Client: The target is Mediator of RNA polymerase II transcription subunit 31, from sordariomyceta: MASSQAPPSAPNEGQDNGSREPKYGGYTRFEIELEFVQSLANPNYLNHLAAQKLLQQPAFVAYLKYLQYWSQPPYLKYITYPGPTLKNLELLQQERFRRDIISPDFVAALVQEGTKAAVEWHKEKEV

The starting design is a 65-residue minibinder: MSFEELLEVAIELVREMLRPAGISEEEIEEYLESVDPEEFPEGMSFLEMFDILLDNYIEWAERRR

Co-folded model of the target and the binder:
């Protein structure tokens, strides 16, 4: 029984060679997980996950804890909006947040907050 | 949580991971309908099920192309 529970190798581990999974005609495991973790920045998508009853499943919550490796180099540099993405990933570790995200009013508040955060993030990079 | 419930959760996770990658709902459903539960021996962990489901998708998608 071989287990591959470790995070996939990042393309930037000092080389762009031996673990090269080509983008031509396919998706790598790294690309799939990257797109998923980035989707967590969207409160509407979190609401969708709650509606699918995934956020109440202990196994899924354990997977969300596993995804926190994206907060570390070298994985962090691949996230387009690391502030909102990692903030939501951290909040998802809290049962209260997982419970609240089903509420449309709560989602709307997060959407407004996330929009402001994205604008502030871009302004800081210009300075 | 029963083994069957755990496998069901793993299947749903794969569905939600493939959607943000831009894979069509039709392709996702076609793949998931091809999944054979007998490939998953009882006692297999959730992360092992998930790894297998993702790896199988990659191989299955390559065959389509």
């Amino acid at each position: 029984m071989a287990s591959s529970q470790a995070p996939p190798s990042a393309p930037n581990e000092g080389q762009d060679n031996g673990s090269r999974e080509p983008k031509y005609g396919g998706y790598t495991r790294f690309e799939i997980e990257l797109e998923f973790v980035q989707s967590l920045a969207n409160p509407n998508y979190l609401n969708h996950l709650a509606a699918q009853k995934l956020l109440q499943q202990p196994a899924f919550v354990a997977y969300l804890k596993y995804l926190q490796y994206w907060s570390q180099p070298p994985y962090l540099k691949y996230i387009t909006y690391p502030g909102p993405t990692l903030k939501n990933l951290e909040l998802l570790q809290q049962e209260r947040f997982r419970r609240d995200i089903i509420s449309p009013d709560f989602v709307a508040a997060l959407v407004q907050e996330g929009t402001k955060a994205a604008v502030e993030w871009h302004k800081e990079k210009e300075v | 949580m029963s083994f069957e419930e755990l496998l069901e959760v793993a299947i749903e996770l794969v569905r939600e991971m493939l959607r943000p990658a831009g894979i069509s709902e039709e392709e996702i459903e076609e793949y998931l309908e091809s999944v054979d539960p007998e490939e998953f021996p009882e006692g297999m962990s959730f992360l092992e099920m998930f790894d297998i489901l993702l790896d199988n998708y990659i191989e299955w998608a390559e065959r389509r192309r």

What does the site look like?

Consultant: It is mostly helical. The target's I32, F36, F60 and Y63 form a hydrophobic surface, accompanied by R29, E35, Y45 and H48. The binder covers it with helices 1 and 3. All structures and binding changes here are predictions, not measurements.

Client: Binder V9, in helix 1, rests against target Q57. True or false: V9L would cost some binding.

Consultant: False; predicted binding is retained. Leucine keeps that contact and reaches target L54 to no evident benefit, so the parent sequence keeps V9.

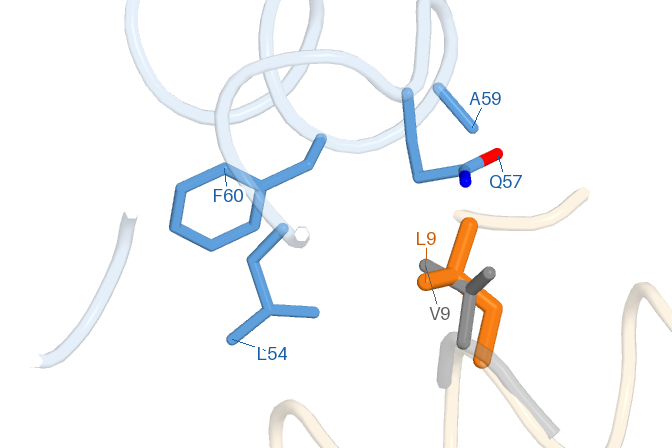
V9L, with the old side chain gray, the new one orange, and target L54, Q57, A59 and F60 blue. Dashes in these pictures mark polar contacts in a single prediction; the text follows the consensus of the predictions, so the two can differ.

Client: Binder F50, in helix 3, lies against target Y63. After F50V, does the binder bind more or less avidly?

Consultant: Far more avidly, by prediction, and this mutant becomes the parent sequence. Valine still meets Y63, while binder P20, F46 and L47 gain target Y45, Y63 and Y66, respectively. Binder R65 slips off target G25. Removing the bulky ring may let the helices settle better.

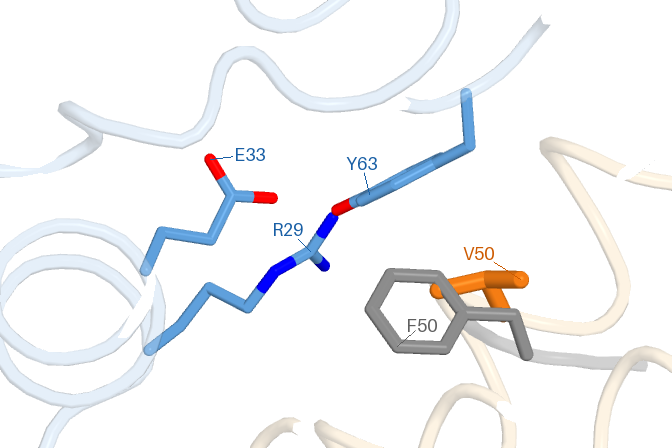
F50V beside target R29, E33 and Y63.

Client: Binder A21, in helix 1, only grazes target E35. What is the expected outcome of A21K?

Consultant: Probably diminished binding, so A21 stays. Lysine forms a salt bridge with E35 and touches target Y27 and I32, but binder P20 loses target F36 and Y45. In this background, the lost packing may outweigh the new charge pair.

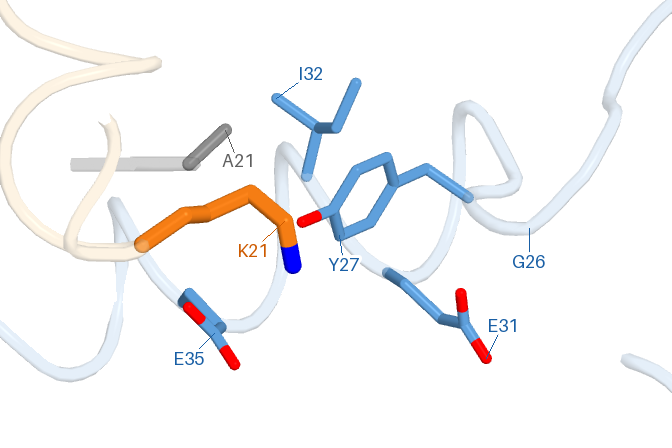
A21K near target Y27, I32 and E35.

Client: Binder P20 sits among target E35, F36, S39 and Y45. What does P20V do to the strength of the complex?

Consultant: It strengthens the modelled complex and is carried forward. Valine keeps the same neighbors, although binder E16 loses its backbone hydrogen bond to Y45. Proline lacks the amide hydrogen that helices use, so replacing it may steady helix 1.

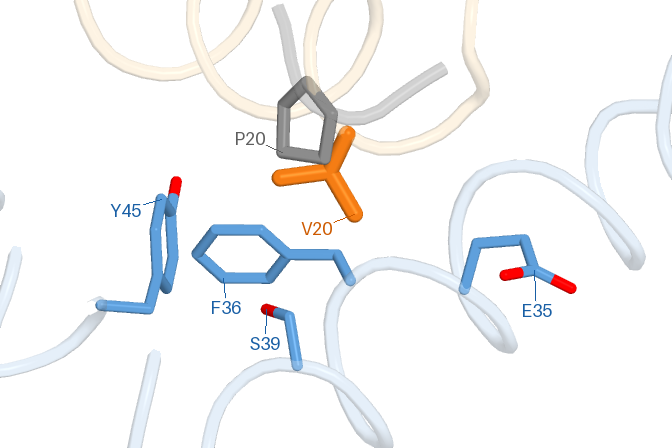
P20V among target E35, F36, S39 and Y45.

Client: Binder E16, in helix 1, hydrogen-bonds to target Y45 and H48 and leans on H48 and L49. With E16D, should we expect improvement?

Consultant: No, expect a decline; E16 stays. Aspartate holds only H48, while binder M17 loses target Y63 and binder V20 loses target F36. The charge is unchanged, so the shorter reach is the likely problem.

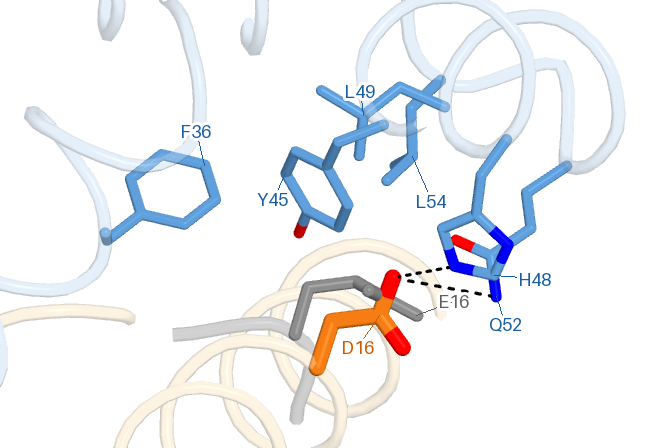
E16D with target Y45, H48 and L49.

Client: Quick question: at that same hydrogen-bonding position, does E16Q make the binder bind better?

Consultant: No, predicted binding stays about the same, and the parent sequence stands. Glutamine preserves both hydrogen bonds and lies against target L49 and L54. Length and hydrogen bonding seem to matter more here than charge.

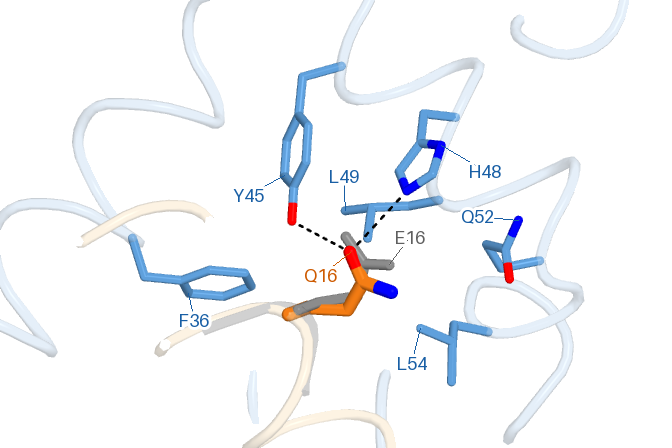
E16Q with target Y45, H48, L49 and L54.

Client: The binder's own E33, in helix 2, has no lasting target contact. True or false: E33R would cost some binding.

Consultant: False; binding is expected to hold. Arginine also stays clear of the target, which may explain why reversing the charge is tolerated. Binder D51 gains a hydrogen bond to target Q5, but the mutation is not kept.

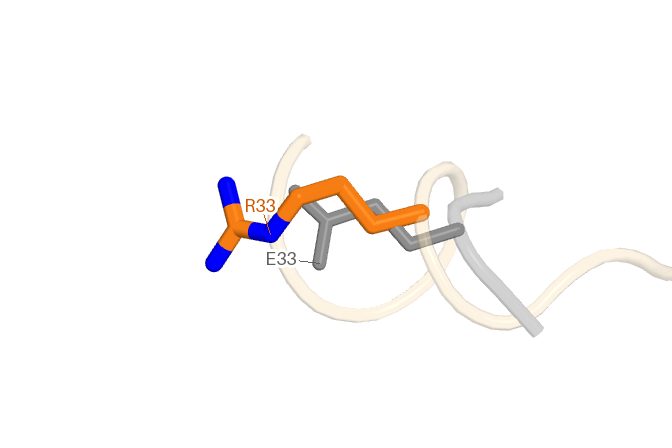
Binder mutation E33R, with no target residue close enough to draw.

Client: The binder's terminal M1 just brushes target Q57. After M1Q, is binding more or less avid?

Consultant: More avid, the prediction suggests, and Q1 joins the parent sequence. Glutamine has no stable partner on the target, so the contacts do not explain the gain.

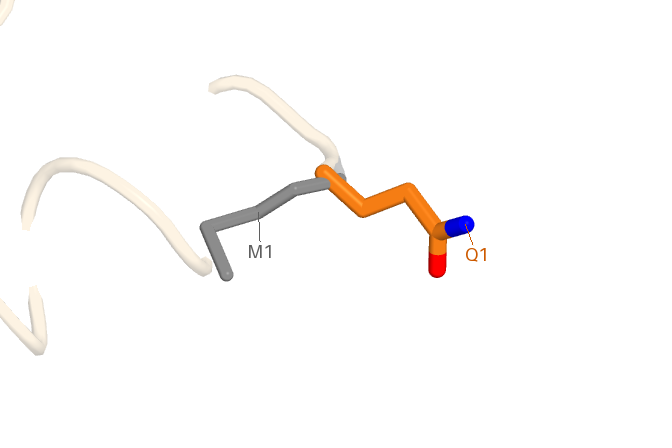
M1Q, with the old binder laid onto the new pose and no target residue within drawing range.

Client: Binder V9 touches target Q57, and binder A21 skims target I32 and E35. Binder D51, in helix 3, pairs with target R29 but lies near the like-charged target E33. What is the expected outcome of V9L/A21K/D51W?

Consultant: Probably improved binding, and all three are carried forward. L9 keeps Q57, and K21 meets target Y27 and E35. W51 spreads across target Q5, R29 and Y66, hydrogen-bonding to Y66, while binder I58 gains target I32.

Broader packing and relief of charge repulsion could explain this, since neither V9L nor A21K helps alone in earlier backgrounds. However, no mutant isolates D51W, so the credit belongs to the combination.

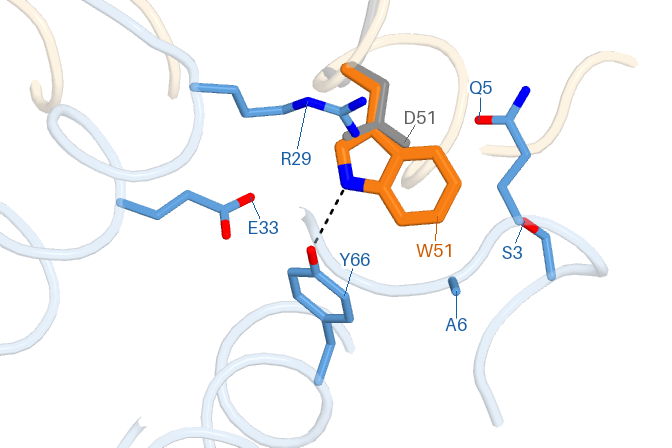
D51W near target Q5, R29, E33 and Y66, with the old binder laid onto the new pose.

Client: Binder E12, in helix 1, hardly reaches target L54. What does E12Q do to the strength of the complex?

Consultant: Nothing notable is predicted, so E12 stays. Glutamine settles against L54 and hydrogen-bonds to the backbone of target Q52. That bond may merely replace one with water.

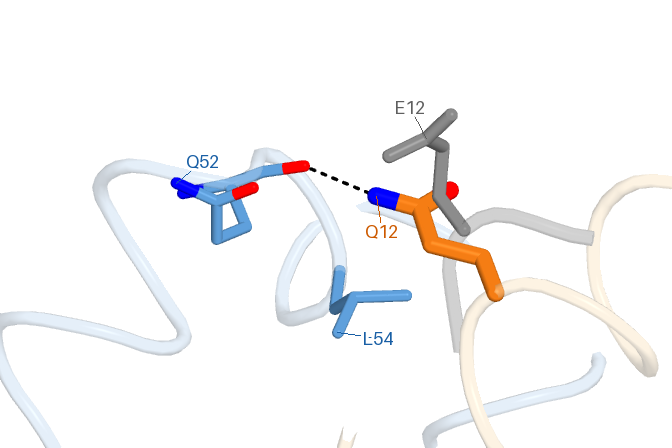
E12Q beside target Q52 and L54.

Client: Binder D55, in helix 3, forms a salt bridge with target R29. If we introduce D55S, should we expect improvement?

Consultant: No, expect a decline; D55 stays. Serine scarcely reaches R29. Binder L47 gains target Q5, but binder M17 and V50 lose target Y63, and binder I58 loses target I32. The salt bridge plausibly helps seat the surrounding hydrophobic surface.

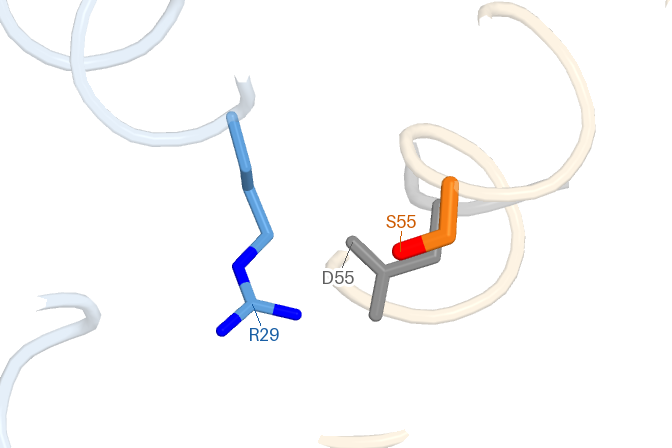
D55S beside target R29.

Client: Binder E16 bonds to target Y45 and H48, binder loop residue I23 touches target Y27, and binder D55 pairs with target R29. Does E16T/I23V/D55N bind better?

Consultant: No, predicted binding is far worse, and the mutant is dropped. T16 makes only glancing contacts, V23 and N55 make no steady ones, and binder I58 loses target I32. Lost reach and charge would fit E16D and D55S, though the blame cannot be apportioned.

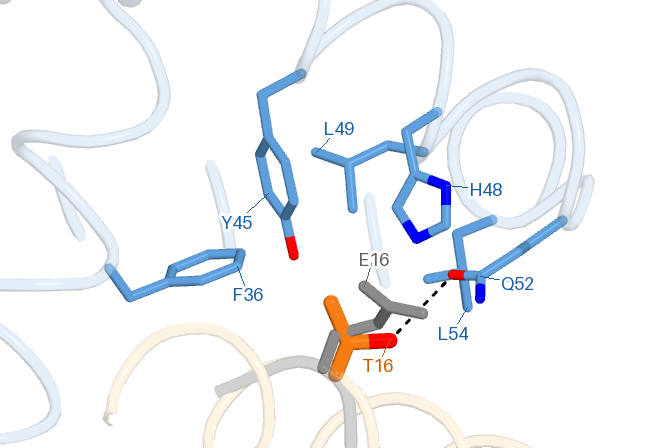
E16T with target F36, Y45, H48 and L49.

Client: Binder L9 touches target Q57; binder I58, in helix 3, rests on target Y27, T28 and I32; and the binder's terminal R65 grazes target G25 and Y27. True or false: L9K/I58F/R65E would cost some binding.

Consultant: True; the predicted loss is large, so the parent sequence stands. K9 and F58 keep the same partners, while E65 has none. Binder V50 loses target Y63, binder W51 its hydrogen bond to target Y66, and binder D55 its salt bridge. The larger ring might displace helix 3, but either charge change could contribute.

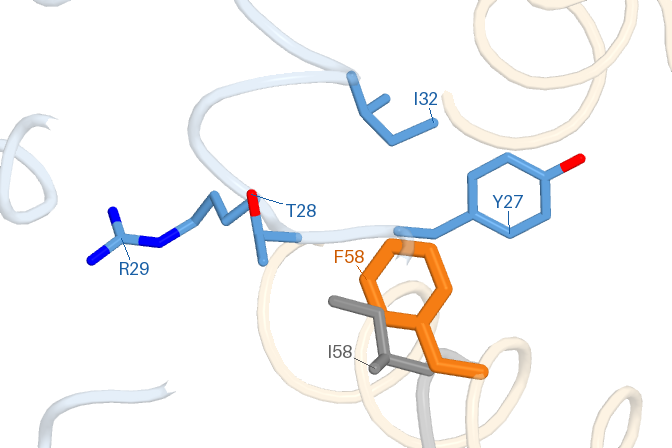
I58F against target Y27, T28, R29 and I32.

Client: Binder G43 sits in a loop, off the interface. After G43D, is binding more or less avid?

Consultant: Apparently neither; computed binding looks unchanged, and G43 stays. Aspartate finds no target partner either, which probably explains the indifference.

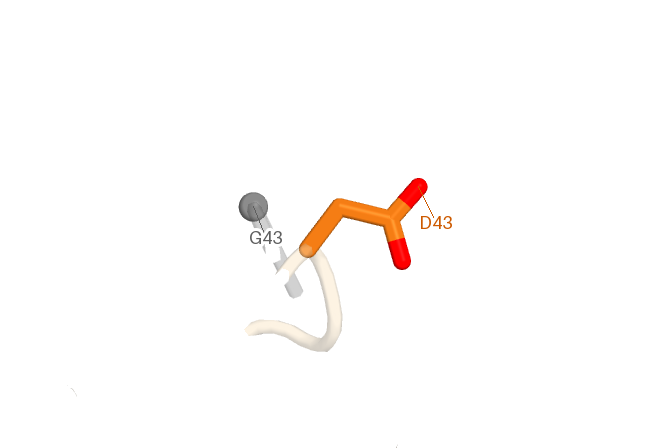
G43D, with no target residue near enough to show.

Client: Back to binder R65 and its faint contact with target G25 and Y27. What is the expected outcome of R65F?

Consultant: Probably unchanged binding, so R65 stays. Phenylalanine never settles on the target, suggesting that this terminus contributes little.

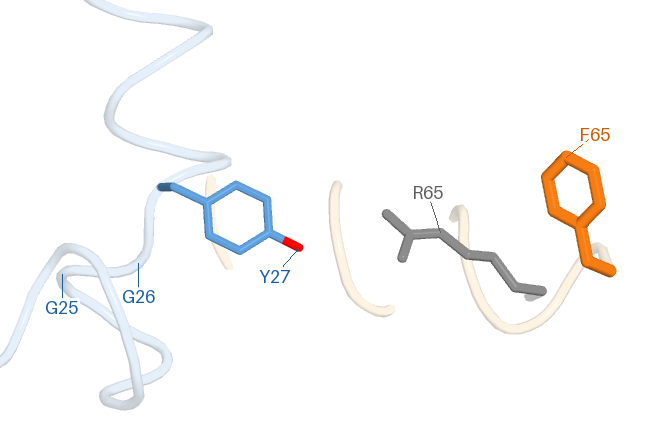
R65F near target G25, G26 and Y27.

Client: Binder E25, in helix 2, is off the interface. In helix 3, W51 covers target Q5, R29 and Y66, and Y57 brushes target Y27. What does E25S/W51S/Y57F do to the strength of the complex?

Consultant: Nothing notable in the prediction, and it is not kept. S25 remains unengaged, S51 hydrogen-bonds to R29, F57 rests on Y27, and binder K21 gains target I32. Tryptophan seems replaceable here, although the other mutations may compensate.

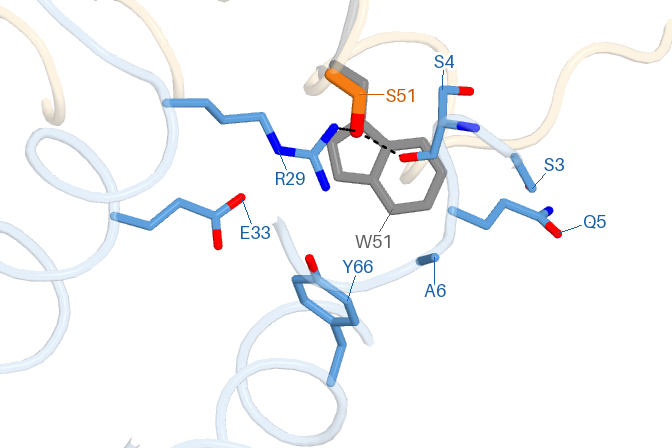
W51S near target Q5, R29, E33 and Y66.

Client: Binder I23 leans on target Y27 from its loop. Quick question: does I23Y improve binding?

Consultant: No, predicted binding stays about the same, and I23 remains. Tyrosine loses that contact, while binder K21 gains target I32 and binder D55 nestles against target R29. The loop contact may be dispensable, or those gains may offset its loss.

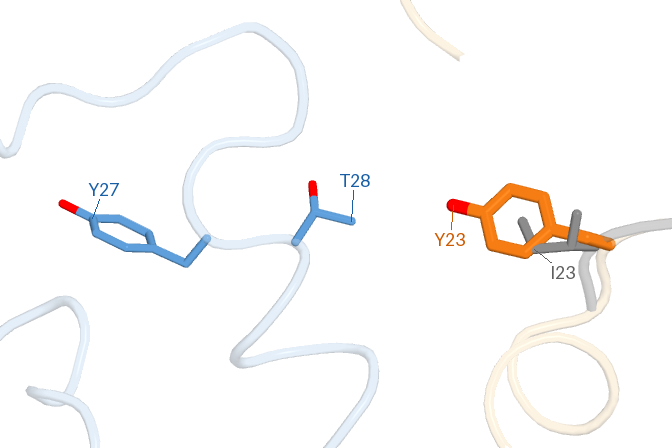
I23Y near target Y27 and T28.

Client: Which design comes out best overall?

Consultant: The one carrying M1Q/V9L/P20V/A21K/F50V/D51W, predicted to bind far better than the start, with a confidently modelled interface: QSFEELLELAIELVREMLRVKGISEEEIEEYLESVDPEEFPEGMSFLEMVWILLDNYIEWAERRR

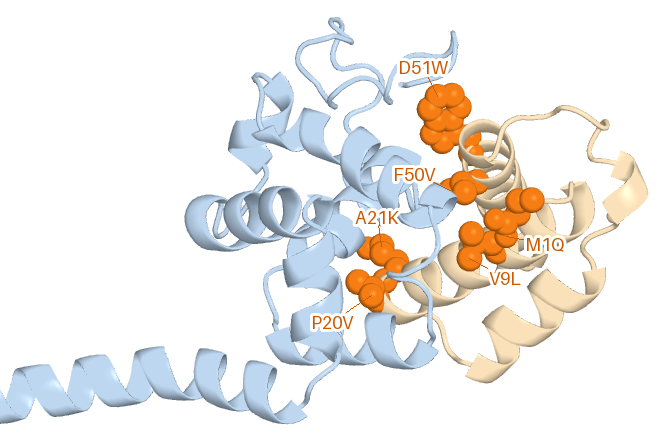
The final complex, with the target pale blue, the binder pale orange, and side chains that differ from the start as orange spheres.

Client: So what does this target want from a binder?

Consultant: The predictions favor a hydrophobic face, with binder L13, M17, V20, L47, V50, L54 and I58 covering target I32, F36, F60 and Y63. Valine is strongly preferred to phenylalanine at binder position 50, and preferred to proline at 20.

They also favor two polar anchors on the binder: glutamate or glutamine at 16, long enough to reach target Y45 and H48, and aspartate at 55 to pair with target R29. Position 51 accommodates tryptophan or serine in the combinations tried.

They argue against shortening residue 16, removing the charge at 55, and introducing L9K/I58F/R65E together. Extra contacts at the rim often bring no predicted gain, and can accompany a loss when the central packing suffers.